# Side-chain requirements for a minibinder against a bacterial four-helix bundle protein

Target sequence: MGIVRTFEDLECWKKGTRLRREIAITIKQYPDYEKYGIVSQMRRSSRSITHNISEGYGRYHYKENVQFCRTARGSIYELLDQIIVSKDEGYIDLKRYEELRLMITDCTKVLNGYINYLIKAKDK

Starting binder sequence: LPAEAERRDLENEIAVDKSIGVVLLNHIDDYVERLRRGERSEKLIRSLIRSIREARENAASIRKKAARLKEVRKLVLKEYEEEARRARRQ

In silico complex, binder last:
Amino acid sequence: MGIVRTFEDLECWKKGTRLRREIAITIKQYPDYEKYGIVSQMRRSSRSITHNISEGYGRYHYKENVQFCRTARGSIYELLDQIIVSKDEGYIDLKRYEELRLMITDCTKVLNGYINYLIKAKDK
Amino acid sequence: LPAEAERRDLENEIAVDKSIGVVLLNHIDDYVERLRRGERSEKLIRSLIRSIREARENAASIRKKAARLKEVRKLVLKEYEEEARRARRQ
Repeated sequence: MGIVRTFEDLECWKKGTRLRREIAITIKQYPDYEKYGIVSQMRRSSRSITHNISEGYGRYHYKENVQFCRTARGSIYELLDQIIVSKDEGYIDLKRYEELRLMITDCTKVLNGYINYLIKAKDK
Repeated sequence: LPAEAERRDLENEIAVDKSIGVVLLNHIDDYVERLRRGERSEKLIRSLIRSIREARENAASIRKKAARLKEVRKLVLKEYEEEARRARRQ
């Protein structure tokens, strides 16, 4: 078939990408003293989500894909903690926090469903 | 809001099923290409048949959830309209 299918078609990757983009926008408003602190950490965590989903997709075996997707899930939870800290420090207001938390929840649910499928499939 | 929660759950479930579909189609493409190149194994043929069956079941699952999502979206709209009417009265 003429259309190349990539990780870009994965809905978990798309949700991770939207989350990564929103984090990139959000951290721009953080104080300069966080530039090498939580700003750097959140940028790294959010990019790790899509990086690991894409690398897992590039692996031939379901087992390897699962392991990368589990790492991506770990990065989502790291990011969740970081947005909680961001709210506590006053870097984002409650409305923005709730928006990001909802995006994190949706991303986690879709990634978990994908992981569960891959786990079942790895036996073949 | 109950309808909002169901809408979101259905959307996430469909997203999962769509991601599964991508993986299944990618593997089917690989199996077909291996057969075209001359690889002949009972395991390969069984894997292809299983993946096609799974893809068909997955597509049916998406259709069912999409139909329910259409109905739930109507309920969400009704909830928002009722909320807006209450806000105007207050």

The 90-residue binder approached the bacterial four-helix bundle protein mainly through its own first helix. The site ran from the target's Leu102, Asp106 and Lys109, past Val110 and the Asp9–Cys12 stretch, to a group of tyrosines (57, 60, 62, 114 and 117). All structures and effects described here came from computation, and none was measured in an experiment. Each design was made from, and compared with, the best one so far, called the baseline. Swaps always refer to binder residues.

## The face of the first helix

The first design carried Ile20Ser, replacing a side chain that rested against the target's Tyr117. It scored far below the baseline, and no reliable complex was modelled. A small hydroxyl side chain probably could not replace isoleucine's hydrophobic cover over the ring.

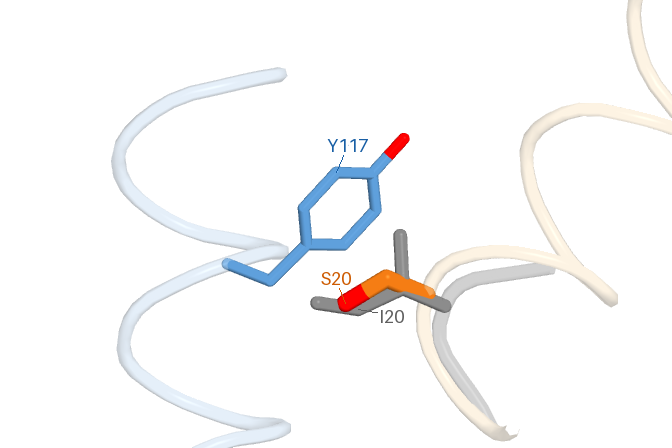
Ile20Ser beside target Tyr117, with the old side chain in gray, the new one in orange and target residues in blue. The close-ups each come from a single predicted structure, whose polar contacts are dashed; the text follows the consensus of the predictions, so the two can differ.

Asn12Gly, Asp30Val and Arg50Glu were introduced together. Asn12 had hydrogen-bonded to target Asp106 and touched Val110, Asp30 had bonded to target Tyr60, and Arg50 had only grazed target Lys124. Predicted binding was far weaker, with no dependable placement of the binder. Lost hydrogen bonds and glycine's poor helix propensity were plausible causes, but the swaps could not be separated.

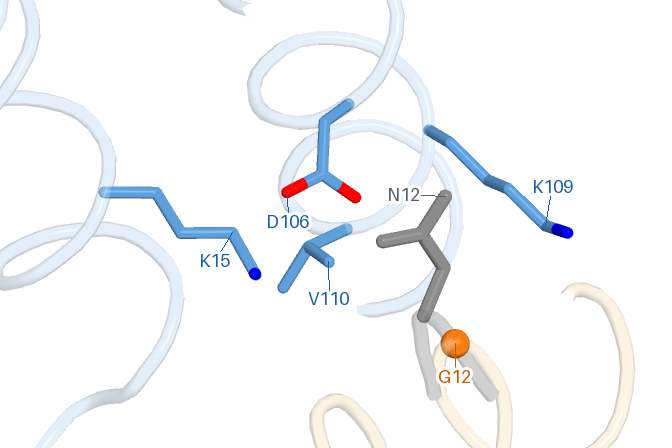
Asn12Gly with target Lys15, Asp106, Lys109 and Val110.

His27Met changed a residue that both packed against and hydrogen-bonded to target Tyr62. The design scored level with the baseline. Methionine kept the packing without the bond, while other contacts shifted slightly, suggesting that histidine's bond was dispensable.

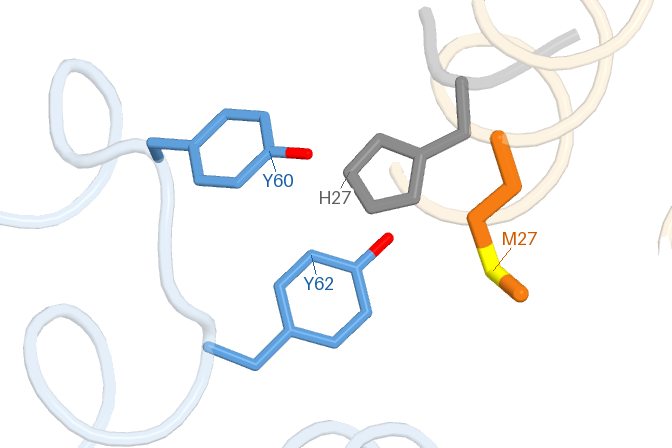
His27Met with target Tyr60 and Tyr62.

The next design combined Lys18Thr, Ser19Lys and Glu54Arg. Lys18 had leaned on target Glu11, Ser19 had bonded to the backbone of target Glu11 and Cys12 and touched Tyr114, and Glu54 had brushed target Tyr117. It scored far below the baseline and gave no trustworthy complex. Lysine may have been too long for the serine's niche, although the other swaps could also have contributed.

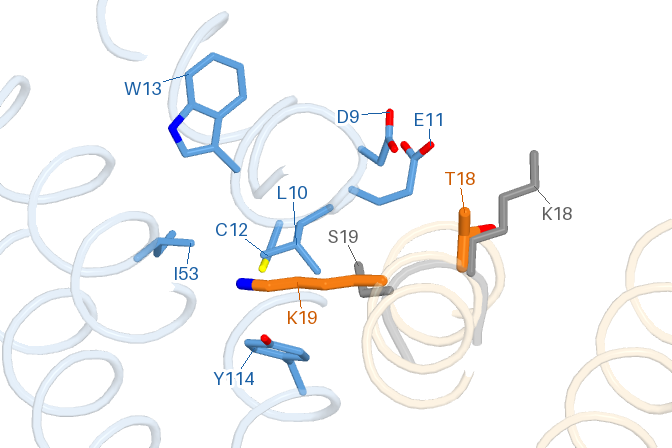
Ser19Lys and Lys18Thr, laid onto the earlier design's pose, with target Asp9 to Trp13, Ile53 and Tyr114.

## The flanks of the site

Asn12His altered the binder's contact with target Asp106 and Val110 on its own. Predicted binding was weaker. Histidine still bonded to Asp106 but packed against Lys109 instead of Val110, and binder Asp9 lost its salt bridge to Lys109. The ring seemed to disturb the neighbouring contacts.

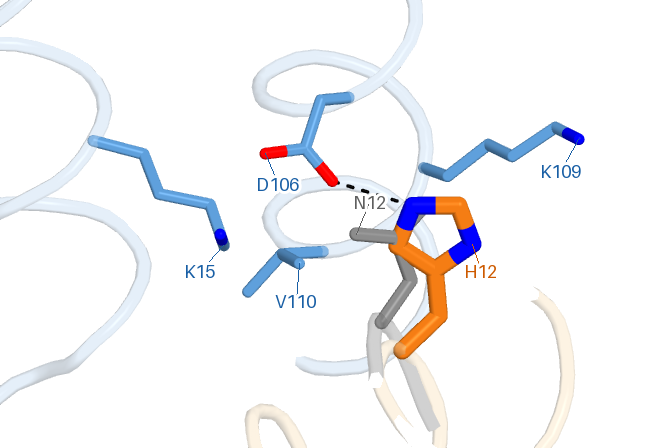
Asn12His with target Lys15, Asp106, Lys109 and Val110.

Asp29Tyr replaced a residue in marginal contact with target Arg5. The score was essentially unchanged. The tyrosine found no lasting partner, so its extra surface apparently went unused.

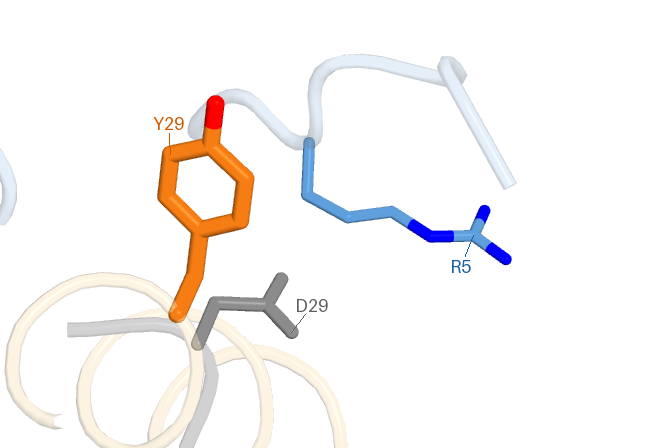
Asp29Tyr near target Arg5.

His27Asn returned to the histidine that lay against target Tyr62. This design scored above the baseline and replaced it. Asparagine kept the hydrogen bond to Tyr62 and also bonded to and packed against target Lys124, while binder Arg50 gained a salt bridge to target Asp123. The compact amide may have let the target's C-terminal end settle closer.

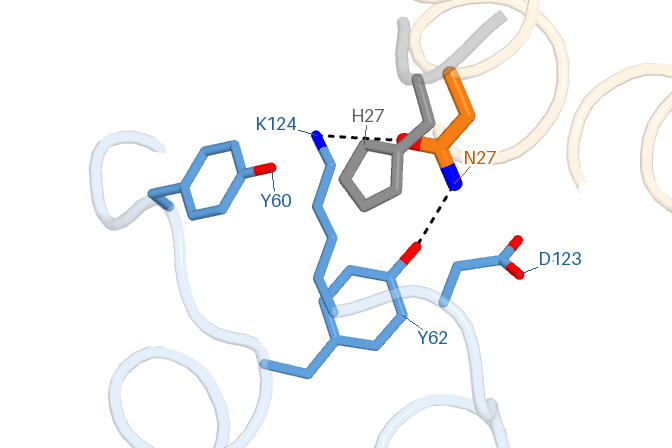
His27Asn with target Tyr60, Tyr62, Asp123 and Lys124.

Ile49Glu changed a second-helix residue with no persistent target contact. Predicted binding stayed about the same. Glutamate also remained clear of the target, which probably explained why the charge was tolerated.

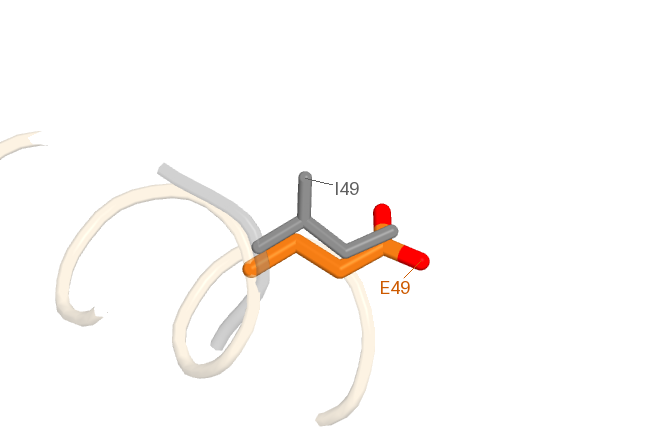
Ile49Glu, with no target residue close enough to be drawn.

## Around target Asp106 and Tyr117

Asn12Ala removed the amide that bonded to target Asp106 and lay against Val110. The design fell below the baseline. Alanine touched only Lys109, and the salt bridge from binder Arg8 to Asp106 disappeared too. Asparagine thus appeared to support its neighbour's interaction as well as making its own.

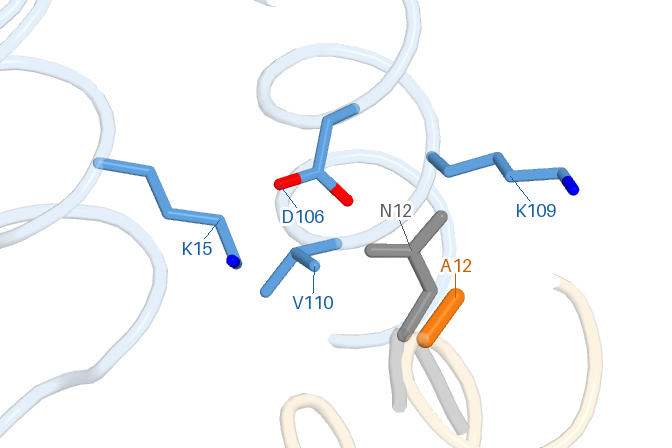
Asn12Ala with target Lys15, Asp106, Lys109 and Val110.

Leu24Ser shortened a side chain that by then only skimmed target Tyr117. Weaker binding was predicted. Serine skimmed the same ring, so the contacts did not explain the loss; leucine's greater helix propensity was one possibility.

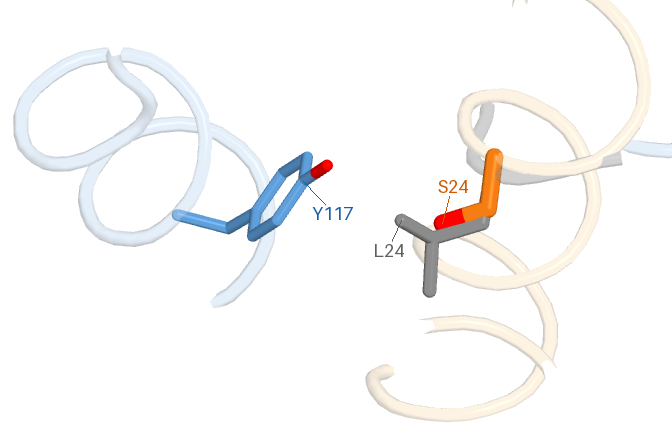
Leu24Ser beside target Tyr117.

Arg8Glu reversed the charge of a residue that packed on target Leu102 and formed a salt bridge with Asp106, close to the like-charged Lys109. The score dropped far below the baseline. Glutamate held no steady contact, and binder Asp9 and Asn12 lost their links to Lys109 and Asp106, respectively. Repulsion from Asp106 probably loosened this whole end of the helix.

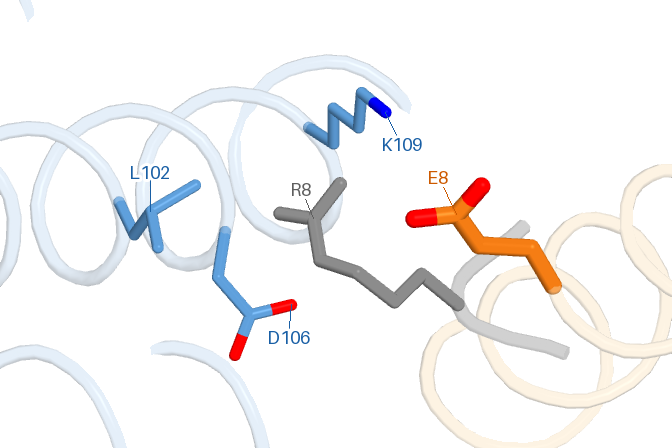
Arg8Glu with target Leu102, Asp106 and Lys109.

Asn12Gln lengthened the side chain facing target Asp106 and Val110 by one methylene. Predicted binding was weaker than the baseline's. Glutamine kept the hydrogen bond and the Val110 contact and also touched Lys109, but the salt bridges from binder Arg8 and Asp9 were lost. As with histidine, bonding to Asp106 was not enough; asparagine's particular length seemed to matter.

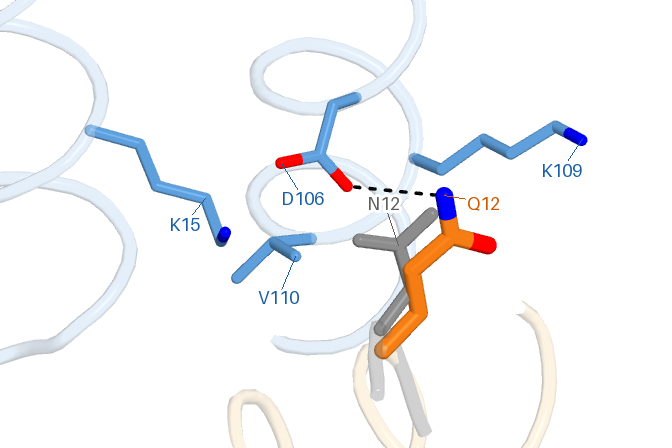
Asn12Gln with target Lys15, Asp106, Lys109 and Val110.

## The target's loops and their surroundings

Val22Ile enlarged a residue packed against target Asp9, Leu10 and Tyr57. Predicted binding was stronger, and the design became the baseline. Isoleucine kept Asp9 and Leu10 and exchanged Tyr57 for Arg5. Binder Asn26 gained a hydrogen bond to target Arg5, and Asp30 engaged target Tyr60 and Lys124, although Asn27 lost its bond to Lys124. The added carbon probably improved the fit against the target's N-terminal loop.

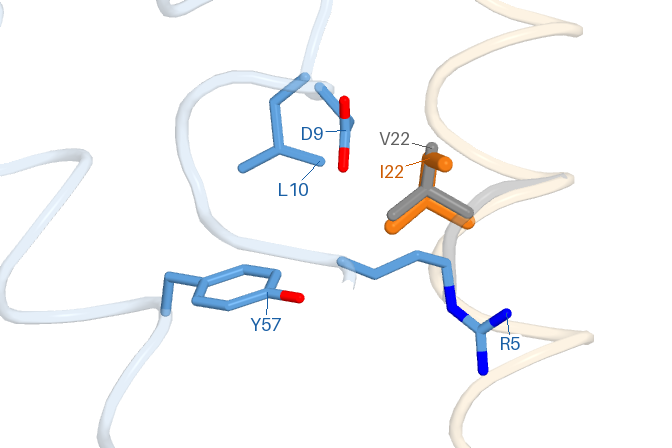
Val22Ile with target Arg5, Asp9, Leu10 and Tyr57.

Asp17Leu was made at a position without a regular target partner. The design scored on a par with the baseline. Leucine likewise made no steady contact, and new hydrogen bonds elsewhere, including binder Arg34 to target Tyr60, brought no evident benefit.

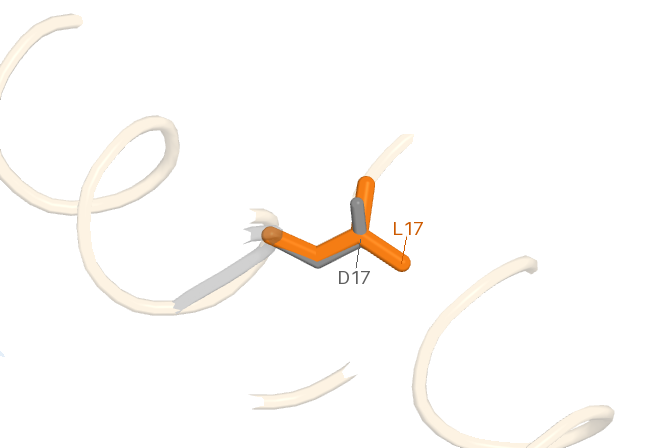
Asp17Leu, with no target residue near enough to be shown.

Asp30Gln neutralized and lengthened a residue that hydrogen-bonded to target Tyr60 and formed a salt bridge with Lys124. Predicted binding weakened sharply. Glutamine made only a hydrogen bond to Lys124, and binder Leu25 and Asn26 lost their bonds to target Arg5. The short carboxylate had probably helped hold this end of the helix in place.

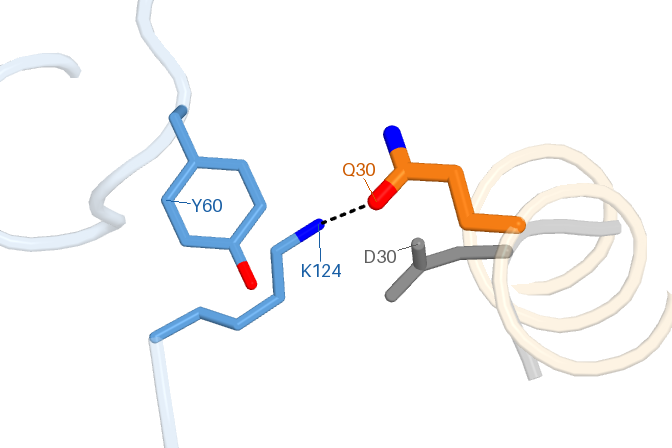
Asp30Gln with target Tyr60 and Lys124.

## The centre of the site and its rim

Ala5Arg, Ser19Asp and Val76Ala formed one design. Binder Ala5 and Val76 had no steady target contacts, whereas Ser19 bonded to the backbone of target Glu11 and touched Tyr114. The design scored above the baseline, and all three swaps were carried forward. Asp19 bonded to the backbone of both Glu11 and Cys12 and packed against Leu10, Glu11 and Tyr114; the other new residues stayed off the target. A carboxylate is well suited to accepting bonds from backbone NH groups, but its contribution was not isolated.

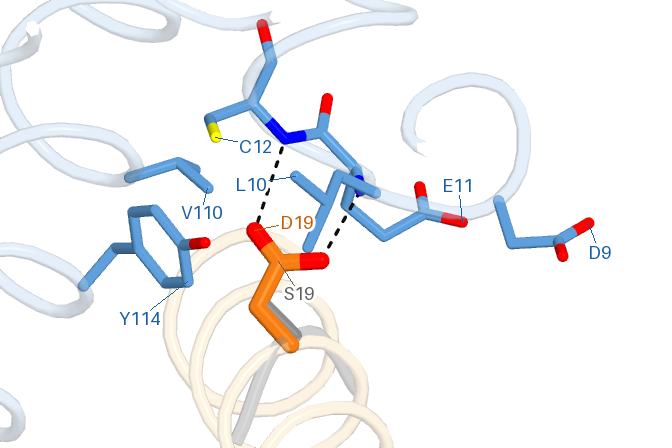
Ser19Asp with target Asp9 to Cys12, Val110 and Tyr114.

Arg8Met, Ala15Tyr and Asp19Lys were then applied together. Arg8 had paired with target Asp106, Ala15 had sat against target Glu11 and Val110, and Asp19 had held the target backbone at Glu11 and Cys12. The result lay far below the baseline, without a credible binding arrangement. A lost salt bridge, crowding by tyrosine or the loss of a hydrogen-bond acceptor could each have been responsible.

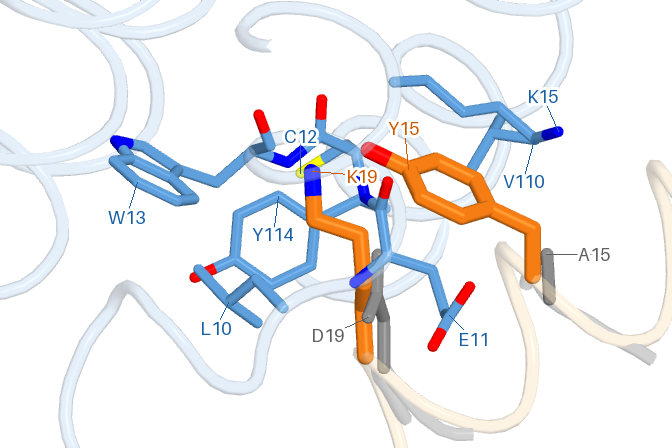
Asp19Lys and Ala15Tyr, laid onto the earlier design's pose, with target Leu10 to Trp13, Lys15, Val110 and Tyr114.

Leu25Pro replaced a residue that packed against target Arg5 and bonded to it through the backbone. Predicted binding was much weaker. Proline made no lasting contact, and binder Ile22 and Asn26 also let go of Arg5. Lacking an amide hydrogen, proline probably distorted the helix.

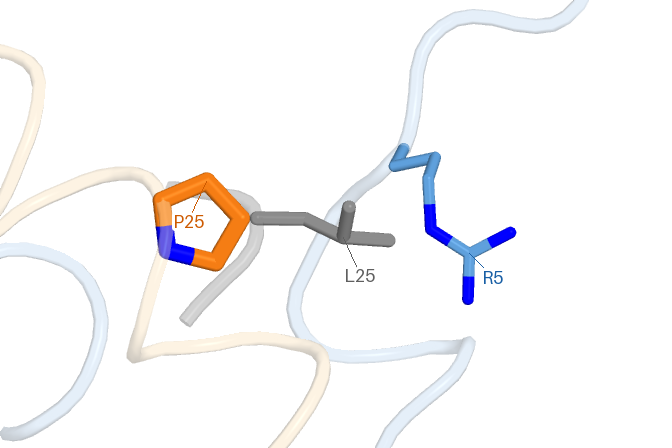
Leu25Pro beside target Arg5.

Val23Leu enlarged a residue nestled among target Tyr62, Tyr114, Tyr117 and Leu118. The score hardly moved, and the baseline was retained. Leucine touched the same residues, suggesting that this pocket accepted either aliphatic side chain.

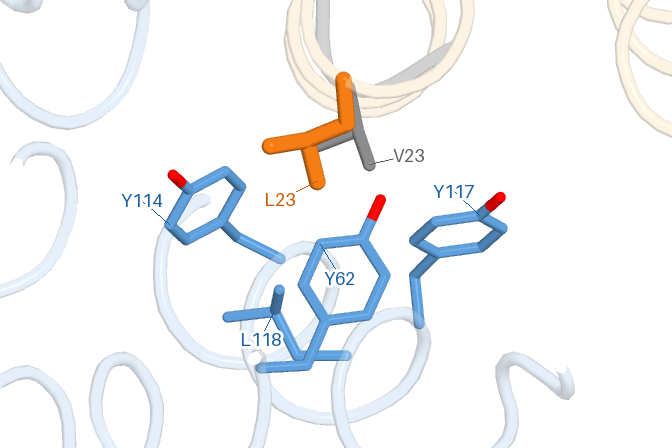
Val23Leu with target Tyr62, Tyr114, Tyr117 and Leu118.

## The interface as a whole

The best design carried Ala5Arg, Ser19Asp, Val22Ile, His27Asn and Val76Ala. It scored far above the starting binder, and its interface was predicted with confidence.

Final binder sequence: LPAERERRDLENEIAVDKDIGIVLLNNIDDYVERLRRGERSEKLIRSLIRSIREARENAASIRKKAARLKEVRKLALKEYEEEARRARRQ

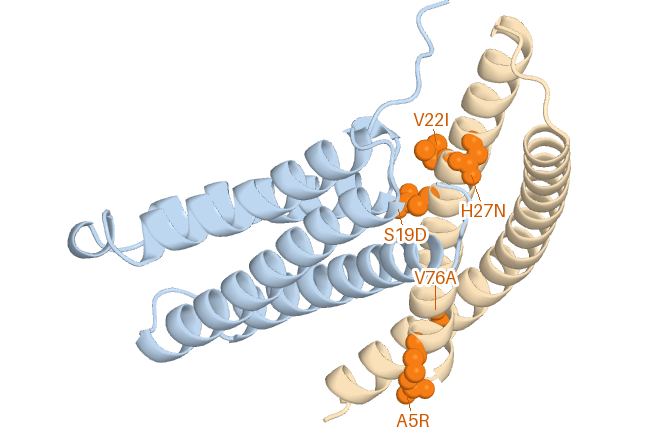
The final complex, with the target in pale blue, the binder in pale orange and side chains that differ from the start as orange spheres.

The predictions favored a continuous first helix with polar contacts at both ends of a largely hydrophobic centre. At one end, binder Arg8 supplied a positive partner for target Asp106, and Asp9 paired with target Lys109. Between these contacts, position 12 preferred asparagine to every smaller or larger residue tried.

In the centre, the models favored isoleucine over serine at position 20, against target Tyr117, and isoleucine over valine at 22, against the target's N-terminal loop. Position 23 took valine or leucine in the tyrosine pocket, and leucine outscored serine at 24. A short hydrogen-bond acceptor such as aspartate appeared to suit position 19, facing the backbone of target Glu11 and Cys12, although it was tested only alongside other swaps.

At the other end, the predictions favored asparagine at 27, beside target Tyr62, and aspartate at 30, beside target Tyr60. They argued against a negative charge at 8, a small polar residue at 20, proline at 25 and glutamine at 30, and less conclusively against lysine at 19. The swaps tried at 17, 29 and 49, where the new side chains did not engage the target, left predicted binding essentially unchanged.